# Editing a nanobody against a Bacillus DUF7018 protein

The nanobody covered a mostly helical surface of a Bacillus DUF7018 domain-containing protein, where aliphatic side chains lay among threonines, glycines and charged residues. All structures and binding outcomes here were computed, and none was measured.

Target sequence: MNAKKLVIFVLPIMLLGGCGTDSTDKVEKKLGSKIESKEEKTVNSTRKLKVEEYAPALIEPMTDATKIFTDIENLLKTDKPYEEFKADHQVMVTSLNKDFKKIKEINPPNEFVEEQKQMVKVMETYEEACRLQTEAFSEKNKEKMELSKQKMYEAGKLSKEITTRIGDRLGEMERQGKG

Starting nanobody: DVQLVESGGGLVQAGGSLRVSCAASGRTSRIYTMGWFRQAPGKEREFVAAIQTLVDITYYADSVKGRFTISRDSAKNTVYLQMNSLKPEDTAVYYCAADRNIIIPGFLQAEDIDYWGQGTQVTVSS

Structure prediction before any mutation:
Amino acid sequence: MNAKKLVIFVLPIMLLGGCGTDSTDKVEKKLGSKIESKEEKTVNSTRKLKVEEYAPALIEPMTDATKIFTDIENLLKTDKPYEEFKADHQVMVTSLNKDFKKIKEINPPNEFVEEQKQMVKVMETYEEACRLQTEAFSEKNKEKMELSKQKMYEAGKLSKEITTRIGDRLGEMERQGKG
Amino acid sequence: DVQLVESGGGLVQAGGSLRVSCAASGRTSRIYTMGWFRQAPGKEREFVAAIQTLVDITYYADSVKGRFTISRDSAKNTVYLQMNSLKPEDTAVYYCAADRNIIIPGFLQAEDIDYWGQGTQVTVSS
């Protein structure tokens, strides 16, 4: 299988390792009461980050999301009918959306405003891809499934470009800051 | 522009321990992920462990969790893999890997890794 096909079916940034199962139970409870999470303010979490804080702020939620994408991929490989894994899939997608929200709410330092704008677009594309995937399973719609895969691939490619550029820019800033 | 040199491989009996090291040199300031892959005869190169250098978050393949520990010495640009409770199935060439991406790279996809070492042989006898 070539790398392009694998990226379509798998997380664009692939990590193994455990974020554990904590996302499962929390999501089920939240389905009953969720509204506040939207405007909760972010006020406390929107403090403008220092340059050295930006990459660490991305790493944790992106790593968690990557683990969840991997779990979804493994679930899809089982060739089970959607009804057998629907509840698990919905919990996983809800947990992904929480990670995407954390990333979108980062208040970047001036040096990374453009990267953050692009990352927000990546997260929105992932959100759309997850919605399409859920609809595709519920409706048995191959066209929506293919569109979801295309959006996953698009988001993953952009995400990789952005995170690579962040690393390159951090290295460049370190060299210049010492001169 | 980045060079990785592994050391510490060898022959060990099942149940034993071994530590391998990887020293990075060159343009290391933009290396944000370092880790280990391994390749057994007749198999694909597979992910073993990685460490993210900004926050020291570590990741392990399921097959080595609880037995292997990755660590690093930032002053020396060196990562270590402590391998305990070794099994014959751990026999492989162990490759150091390093990547420019701040997110730990393709643990299922070796072709996404920017830099590779030459490998060091680990052989676990029954």
């Amino acid at each position: 299988m070539n790398a392009k096909k694998l990226v379509i079916f798998v997380l664009p940034i692939m990590l193994l390792g455990g974020c554990g199962t904590d996302s499962t139970d929390k999501v089920e409870k939240k389905l009953g009461s969720k509204i506040e999470s939207k405007e909760e303010k972010t006020v406390n979490s929107t403090r403008k980050l220092k340059v050295e804080e930006y990459a660490p702020a991305l790493i944790e939620p992106m790593t968690d999301a990557t683990k969840i994408f991997t779990d979804i991929e493994n679930l899809l490989k089982t060739d089970k009918p959607y009804e057998e894994f629907k509840a698990d899939h919905q919990v996983m997608v809800t947990s992904l959306n929480k990670d995407f929200k954390k990333i979108k709410e980062i208040n970047p330092p001036n040096e990374f405003v453009e990267e953050q704008k692009q990352m927000v677009k990546v997260m929105e594309t992932y959100e759309e891809a997850c919605r399409l995937q859920t609809e595709a399973f519920s409706e048995k719609n191959k066209e929506k499934m293919e569109l979801s895969k295309q959006k996953m691939y698009e988001a993953g490619k952009l995400s990789k470009e952005i995170t690579t550029r962040i690393g390159d820019r951090l290295g460049e800033m370190e060299r210049q800051g010492k001169g | 522009d980045v060079q990785l040199v592994e050391s510490g491989g060898g022959l060990v009996q099942a149940g034993g321990s071994l530590r391998v090291s990887c020293a990075a040199s060159g343009r290391t300031s933009r290396i944000y992920t370092m880790g280990w892959f391994r390749q057994a005869p007749g198999k694909e190169r597979e992910f073993v462990a990685a460490i993210q250098t900004l926050v020291d978050i570590t990741y392990y393949a399921d097959s080595v969790k609880g037995r292997f520990t990755i660590s690093r010495d930032s002053a020396k640009n060196t990562v270590y893999l402590q391998m305990n409770s070794l099994k014959p199935e751990d026999t492989a060439v162990y490759y150091c890997a390093a990547d420019r991406n701040i997110i730990i790279p393709g643990f299922l996809q070796a072709e996404d890794i920017d830099y590779w070492g030459q490998g060091t042989q680990v052989t676990v006898s029954s």

Residues were numbered sequentially along each chain. At the start, the binder's CDR2 rested on target P56 and I59, its CDR3 reached from target I59 across to T163, and its CDR1 lay near target G167 and G171. Each variant was built from the best design so far, called the parent, and compared with it.

## I102A/F107L

I102A/F107L ranked far worse than the parent. Binder I102 had packed against target A55, I59, T163 and I166, whereas binder F107 had only grazed target T66 and T70. No reliable pose emerged. Shrinking I102 probably removed useful hydrophobic contact, although the edits were not separated.

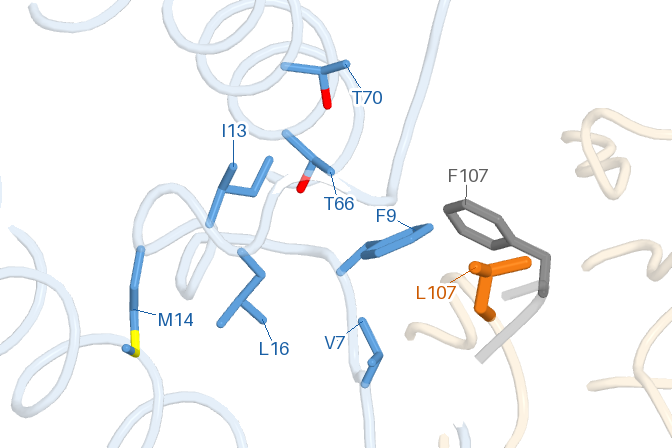
F107L near target T66 and T70, with the old side chain in gray, the new one in orange and target residues in blue. The close-ups each come from a single predicted structure, whose polar contacts are dashed; the text counts only contacts that most of the models share.

## S29N/I102W

The S29N/I102W variant ranked worse, and its placement was uncertain. Binder S29 had lain at the fringe of target G171 and E174. Tryptophan kept position 102 hydrophobic, but its rigid rings may have fitted poorly between target I59 and I166.

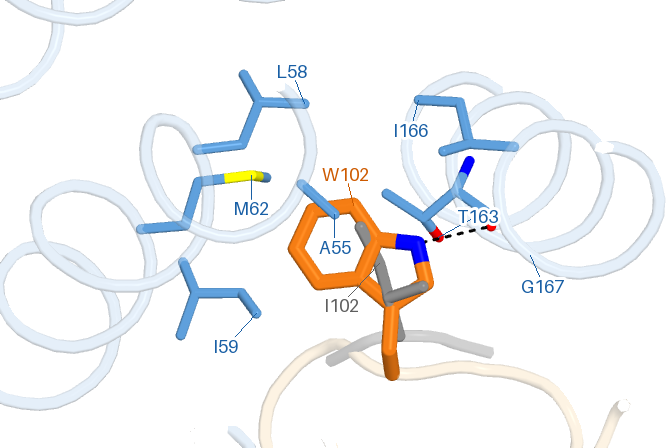
I102W among target A55, I59, T163 and I166.

## Y59N/I103T

Y59N/I103T left the ranking about level and was not kept. Binder Y59 had made no consistent contact, and asparagine only brushed target C19. Binder I103 had packed on target I59, M62 and T163, whereas the smaller threonine just skimmed the last two. The pose shifted, and new packing of binder R30 on target G171 and binder I57 on target T63 may have compensated.

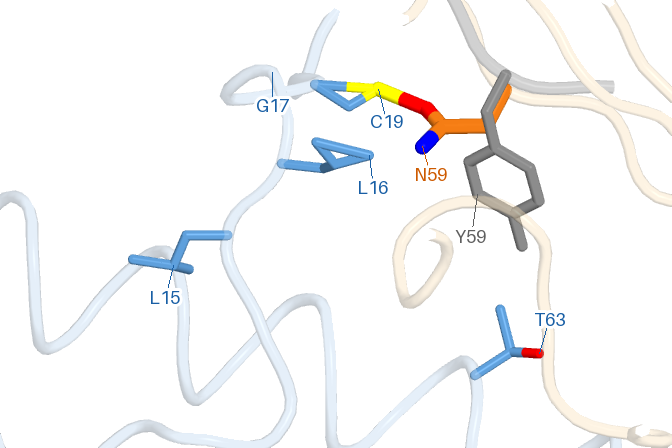
Y59N near target C19 and T63.

## Y59H/G106K

With Y59H/G106K, the ranking again hardly moved, and the parent stayed. In a shifted pose, binder H59 reached target K67, while lysine at 106 found no lasting partner, like the glycine before it. The added contact brought no evident gain.

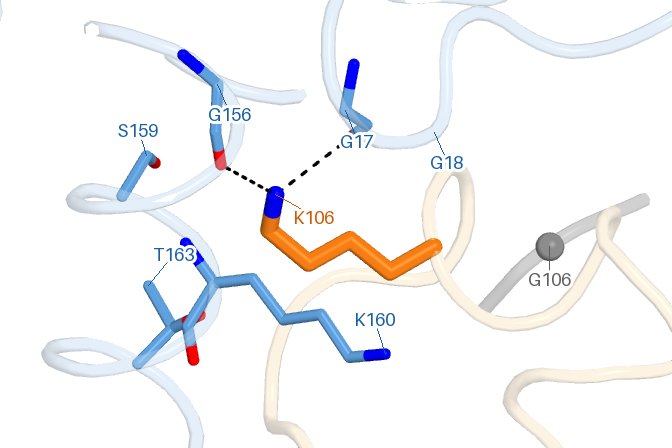
G106K near target S159, K160 and T163, with the old binder laid onto the new pose.

## Y32Q/Q109N

Y32Q/Q109N ranked far better and became the parent. Binder Y32 had hydrogen-bonded to the backbone of target G167 and G171 and packed on G167 and L170. Glutamine retained only the bond and packing at G167, while binder position 109 lost its contact with target L6. As the pose shifted, binder S29 settled against target G171 and E174.

Glycines leave a helix backbone exposed, so a slimmer polar side chain may have let CDR1 sit more comfortably there. Neither edit was tested alone.

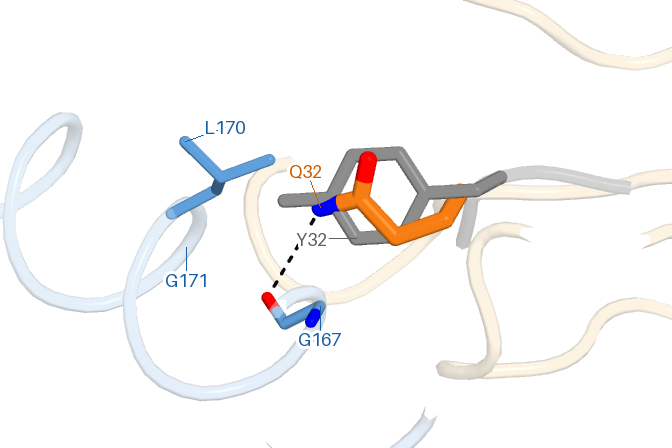
Y32Q beside target G167, L170 and G171.

## L54N/R100Y

L54N/R100Y ranked far worse, with no dependable pose. In the parent, binder L54 packed on target I59, and binder R100 lay against target T164 and formed a salt bridge with D168. Asparagine is less hydrophobic than leucine and tyrosine lacks arginine's charge, so either loss could have mattered.

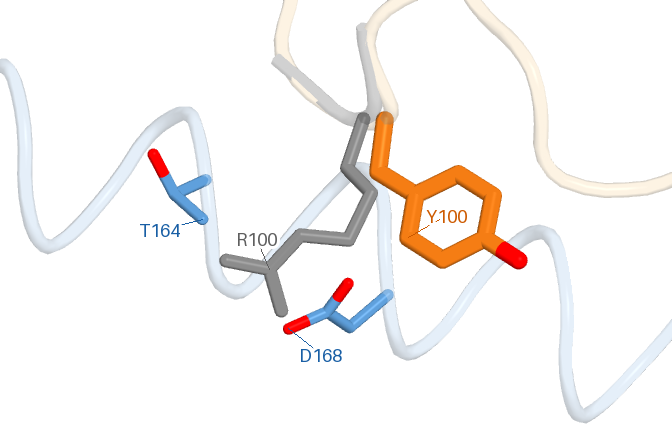
R100Y near target T164 and D168, with the variant laid onto the earlier design's pose.

## S29H/I102V

The ranking was far worse for S29H/I102V. Binder H29 still touched target G171 but lost serine's backbone hydrogen bond and its packing on E174. Binder V102, just one carbon smaller than isoleucine, held only target I166. The pose moved, and binder R100 stopped packing on target D168, so the losses spanned CDR1 and CDR3.

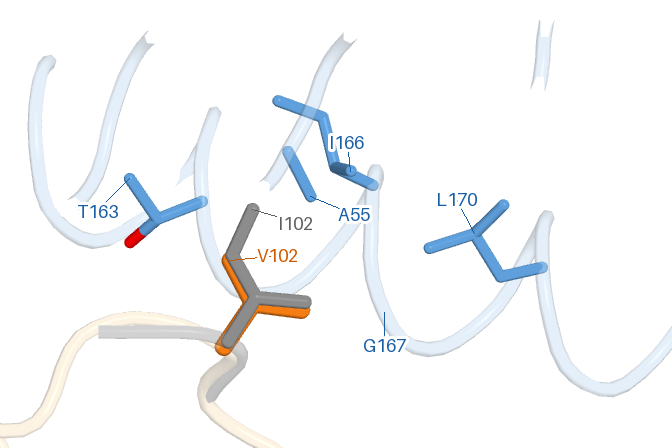
I102V near target T163 and I166, with the old binder laid onto the new pose.

## Y59W/I102L

Y59W/I102L ranked worse. Binder Y59, which in this parent packed on target T63 and K67, added T66 on becoming tryptophan. Binder L102 kept all of isoleucine's partners and added target G167. However, the pose shifted, separating binder V55 from target I59 and binder I103 from target T163. Leucine's different branching may have unsettled the neighboring contacts.

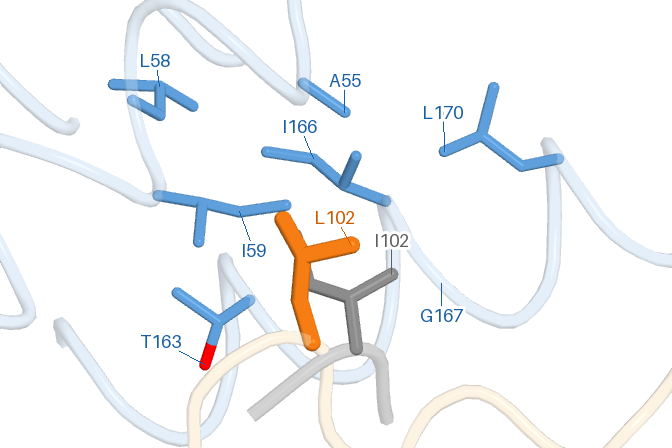
I102L among target A55, I59, T163, I166 and G167.

## V55L/N101K

V55L/N101K fell to a far worse rank. Binder L55 packed on target P56 and I59, as valine had. Binder N101 had hydrogen-bonded to target T163 and T164, whereas lysine only packed on them and brought its positive charge near target K160. In the altered pose, binder I102 gained target L58 and binder P105 lost target T66. The missing hydrogen bonds and possible repulsion offered a plausible explanation.

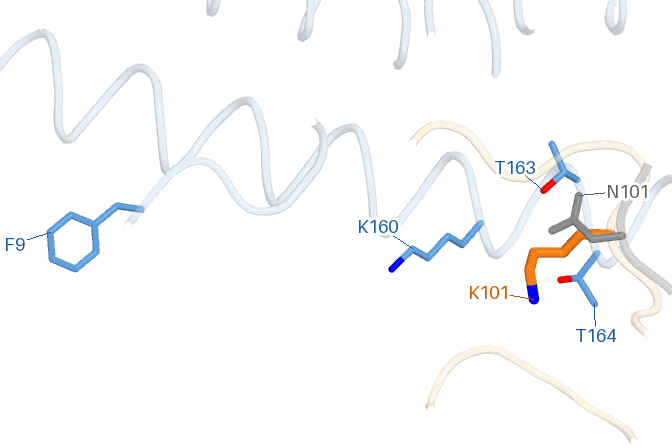
N101K beside target K160, T163 and T164.

## R100Y/N101Q

R100Y/N101Q also ranked far worse and could not be placed with confidence. Tyrosine again removed the charge that paired with target D168. Glutamine preserved the amide at binder position 101, but its extra length may have misaligned it with target T163 and T164.

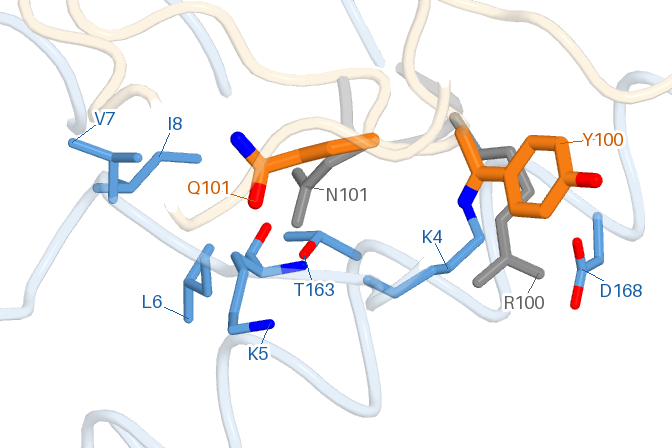
R100Y and N101Q, drawn with target K4 to I8, T163 and D168.

## Y59W/P105T

Y59W/P105T ranked better and was carried forward. Binder W59 laid its broad ring on target T63 and T66, giving up tyrosine's contact with K67. Binder T105 kept proline's packing on target T66 and added I13. Binder V55 again slipped off target I59 as the pose changed. Since Y59W had also accompanied I102L on the same parent, the contrast suggested that I102L was harmful, P105T helpful, or both.

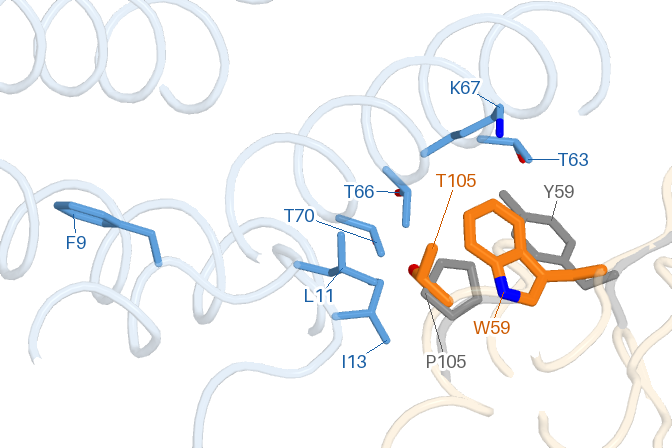
Y59W and P105T near target I13, T63, T66 and K67.

## W59T/I102Q

A far worse ranking followed W59T/I102Q, for which no convincing pose was found. Threonine removed the ring that had covered target T63 and T66. Glutamine introduced an amide at binder position 102, where the largely nonpolar patch around target I59 and I166 probably offered it few hydrogen-bond partners.

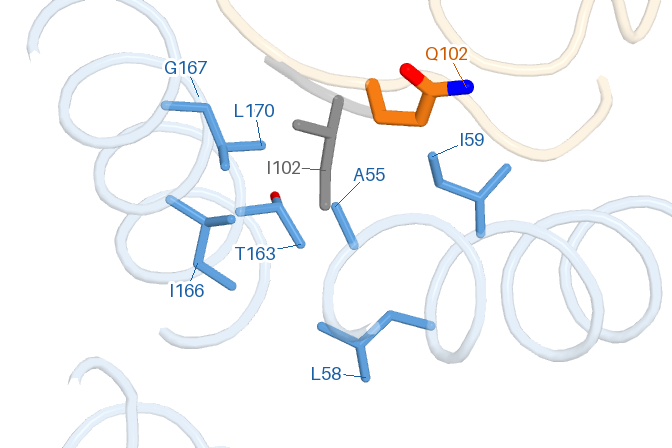
I102Q near target A55, I59, T163 and I166, with the variant laid onto the earlier design's pose.

## Q32E/I102A

Q32E/I102A ranked far worse, without a well-defined complex. Binder Q32 had hydrogen-bonded to the backbone of target G167, and charged glutamate cannot donate such a bond to a carbonyl. Alanine again stripped most of the side chain from binder position 102, which alone might have explained the result.

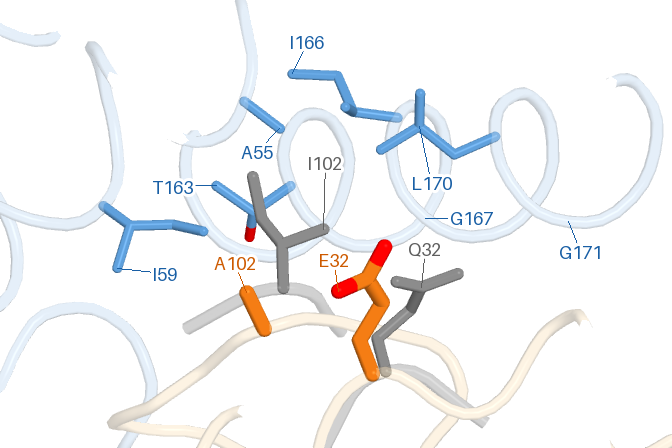
Q32E and I102A near target I59, I166 and G167, with the variant laid onto the earlier design's pose.

## I102R/L108F

The I102R/L108F pair ranked far worse and gave no trustworthy pose. Arginine put a long, charged side chain where isoleucine had packed between the target's helices, a likely mismatch. Binder L108 had contacted target M14, and the effect of phenylalanine there remained unresolved.

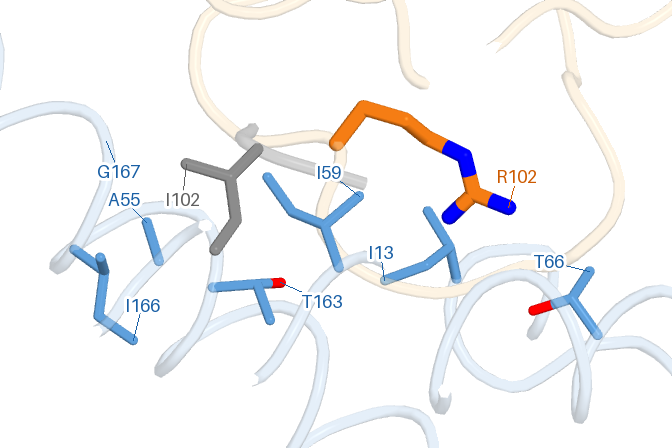
I102R near target A55, I59, T163 and I166, with the variant laid onto the earlier design's pose.

## V55T/G106A

V55T/G106A ranked better and replaced the parent. Binder V55 had touched only target P56, whereas the similarly shaped threonine also reached I59. The shifted pose brought binder I57 against target E60. Binder position 106 still made no regular contact, so any benefit from alanine was probably indirect, perhaps a stiffer CDR3.

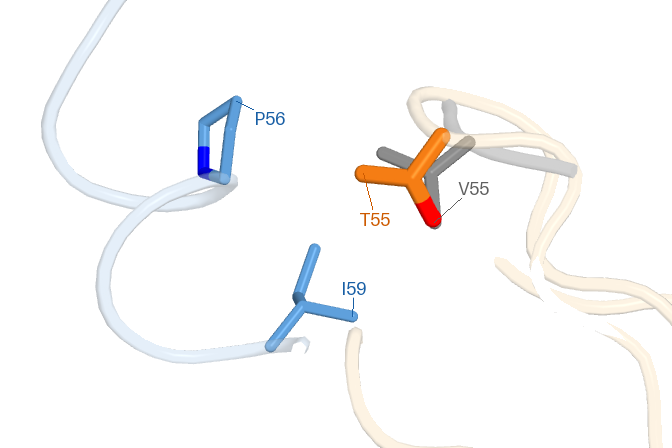
V55T beside target P56 and I59.

## L54K/N101G

L54K/N101G ranked worse. Binder L54 had only skirted target A55, I59 and L170, and lysine formed a salt bridge with target E174. Glycine at binder position 101 lost the hydrogen bonds to target T163 and T164.

In the rearranged interface, binder D99 replaced D112 as the partner of target K160, and binder I102 gained packing on target L58 and a backbone hydrogen bond with T163. Binder S29 and I57 left target E174 and E60, respectively. The new interactions apparently did not repay the losses.

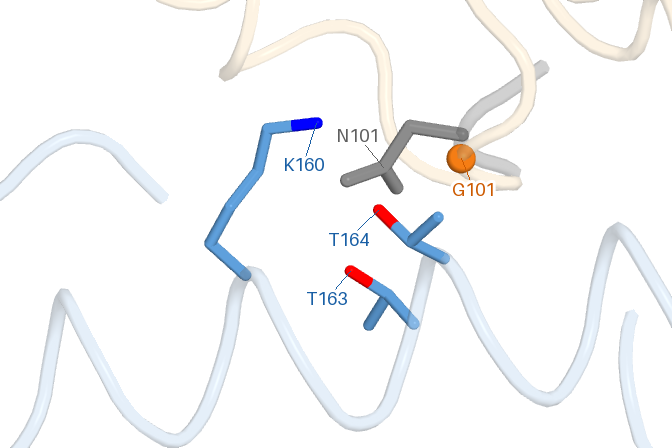
N101G near target K160, T163 and T164.

## The final design and the target's preferences

The best design carried Y32Q/V55T/Y59W/P105T/G106A/Q109N. It ranked far better than the start, and its predicted interface was confident.

Final sequence: DVQLVESGGGLVQAGGSLRVSCAASGRTSRIQTMGWFRQAPGKEREFVAAIQTLTDITWYADSVKGRFTISRDSAKNTVYLQMNSLKPEDTAVYYCAADRNIIITAFLNAEDIDYWGQGTQVTVSS

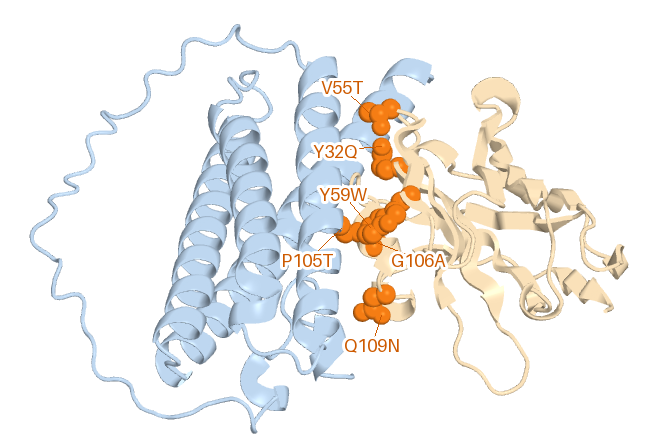
The final complex, with the target in pale blue, the binder in pale orange and side chains that differ from the start as orange spheres.

The predictions favored a hydrophobic center with binder I102 against target A55, I59, T163 and I166. Every variant that replaced this isoleucine ranked worse or far worse, although each carried a second edit. Neighboring I103 covered target I59, M62 and T163 but appeared more tolerant.

Around that center, the models favored a short amide at binder 101 for target T163 and T164, and arginine at binder 100 for target D168. Binder D112 paired with target K160. In CDR1, small S29 and neutral, polar Q32 suited the target's helix around G167 and G171. On the other helix, the favored combination placed binder T55 on target P56 and I59, binder W59 on target T66 and K67, and binder T105 on target T66.

The predictions argued against changing the size, branching or polarity of binder I102, removing the charge of R100, or lengthening or truncating N101, even in exchange for new contacts elsewhere.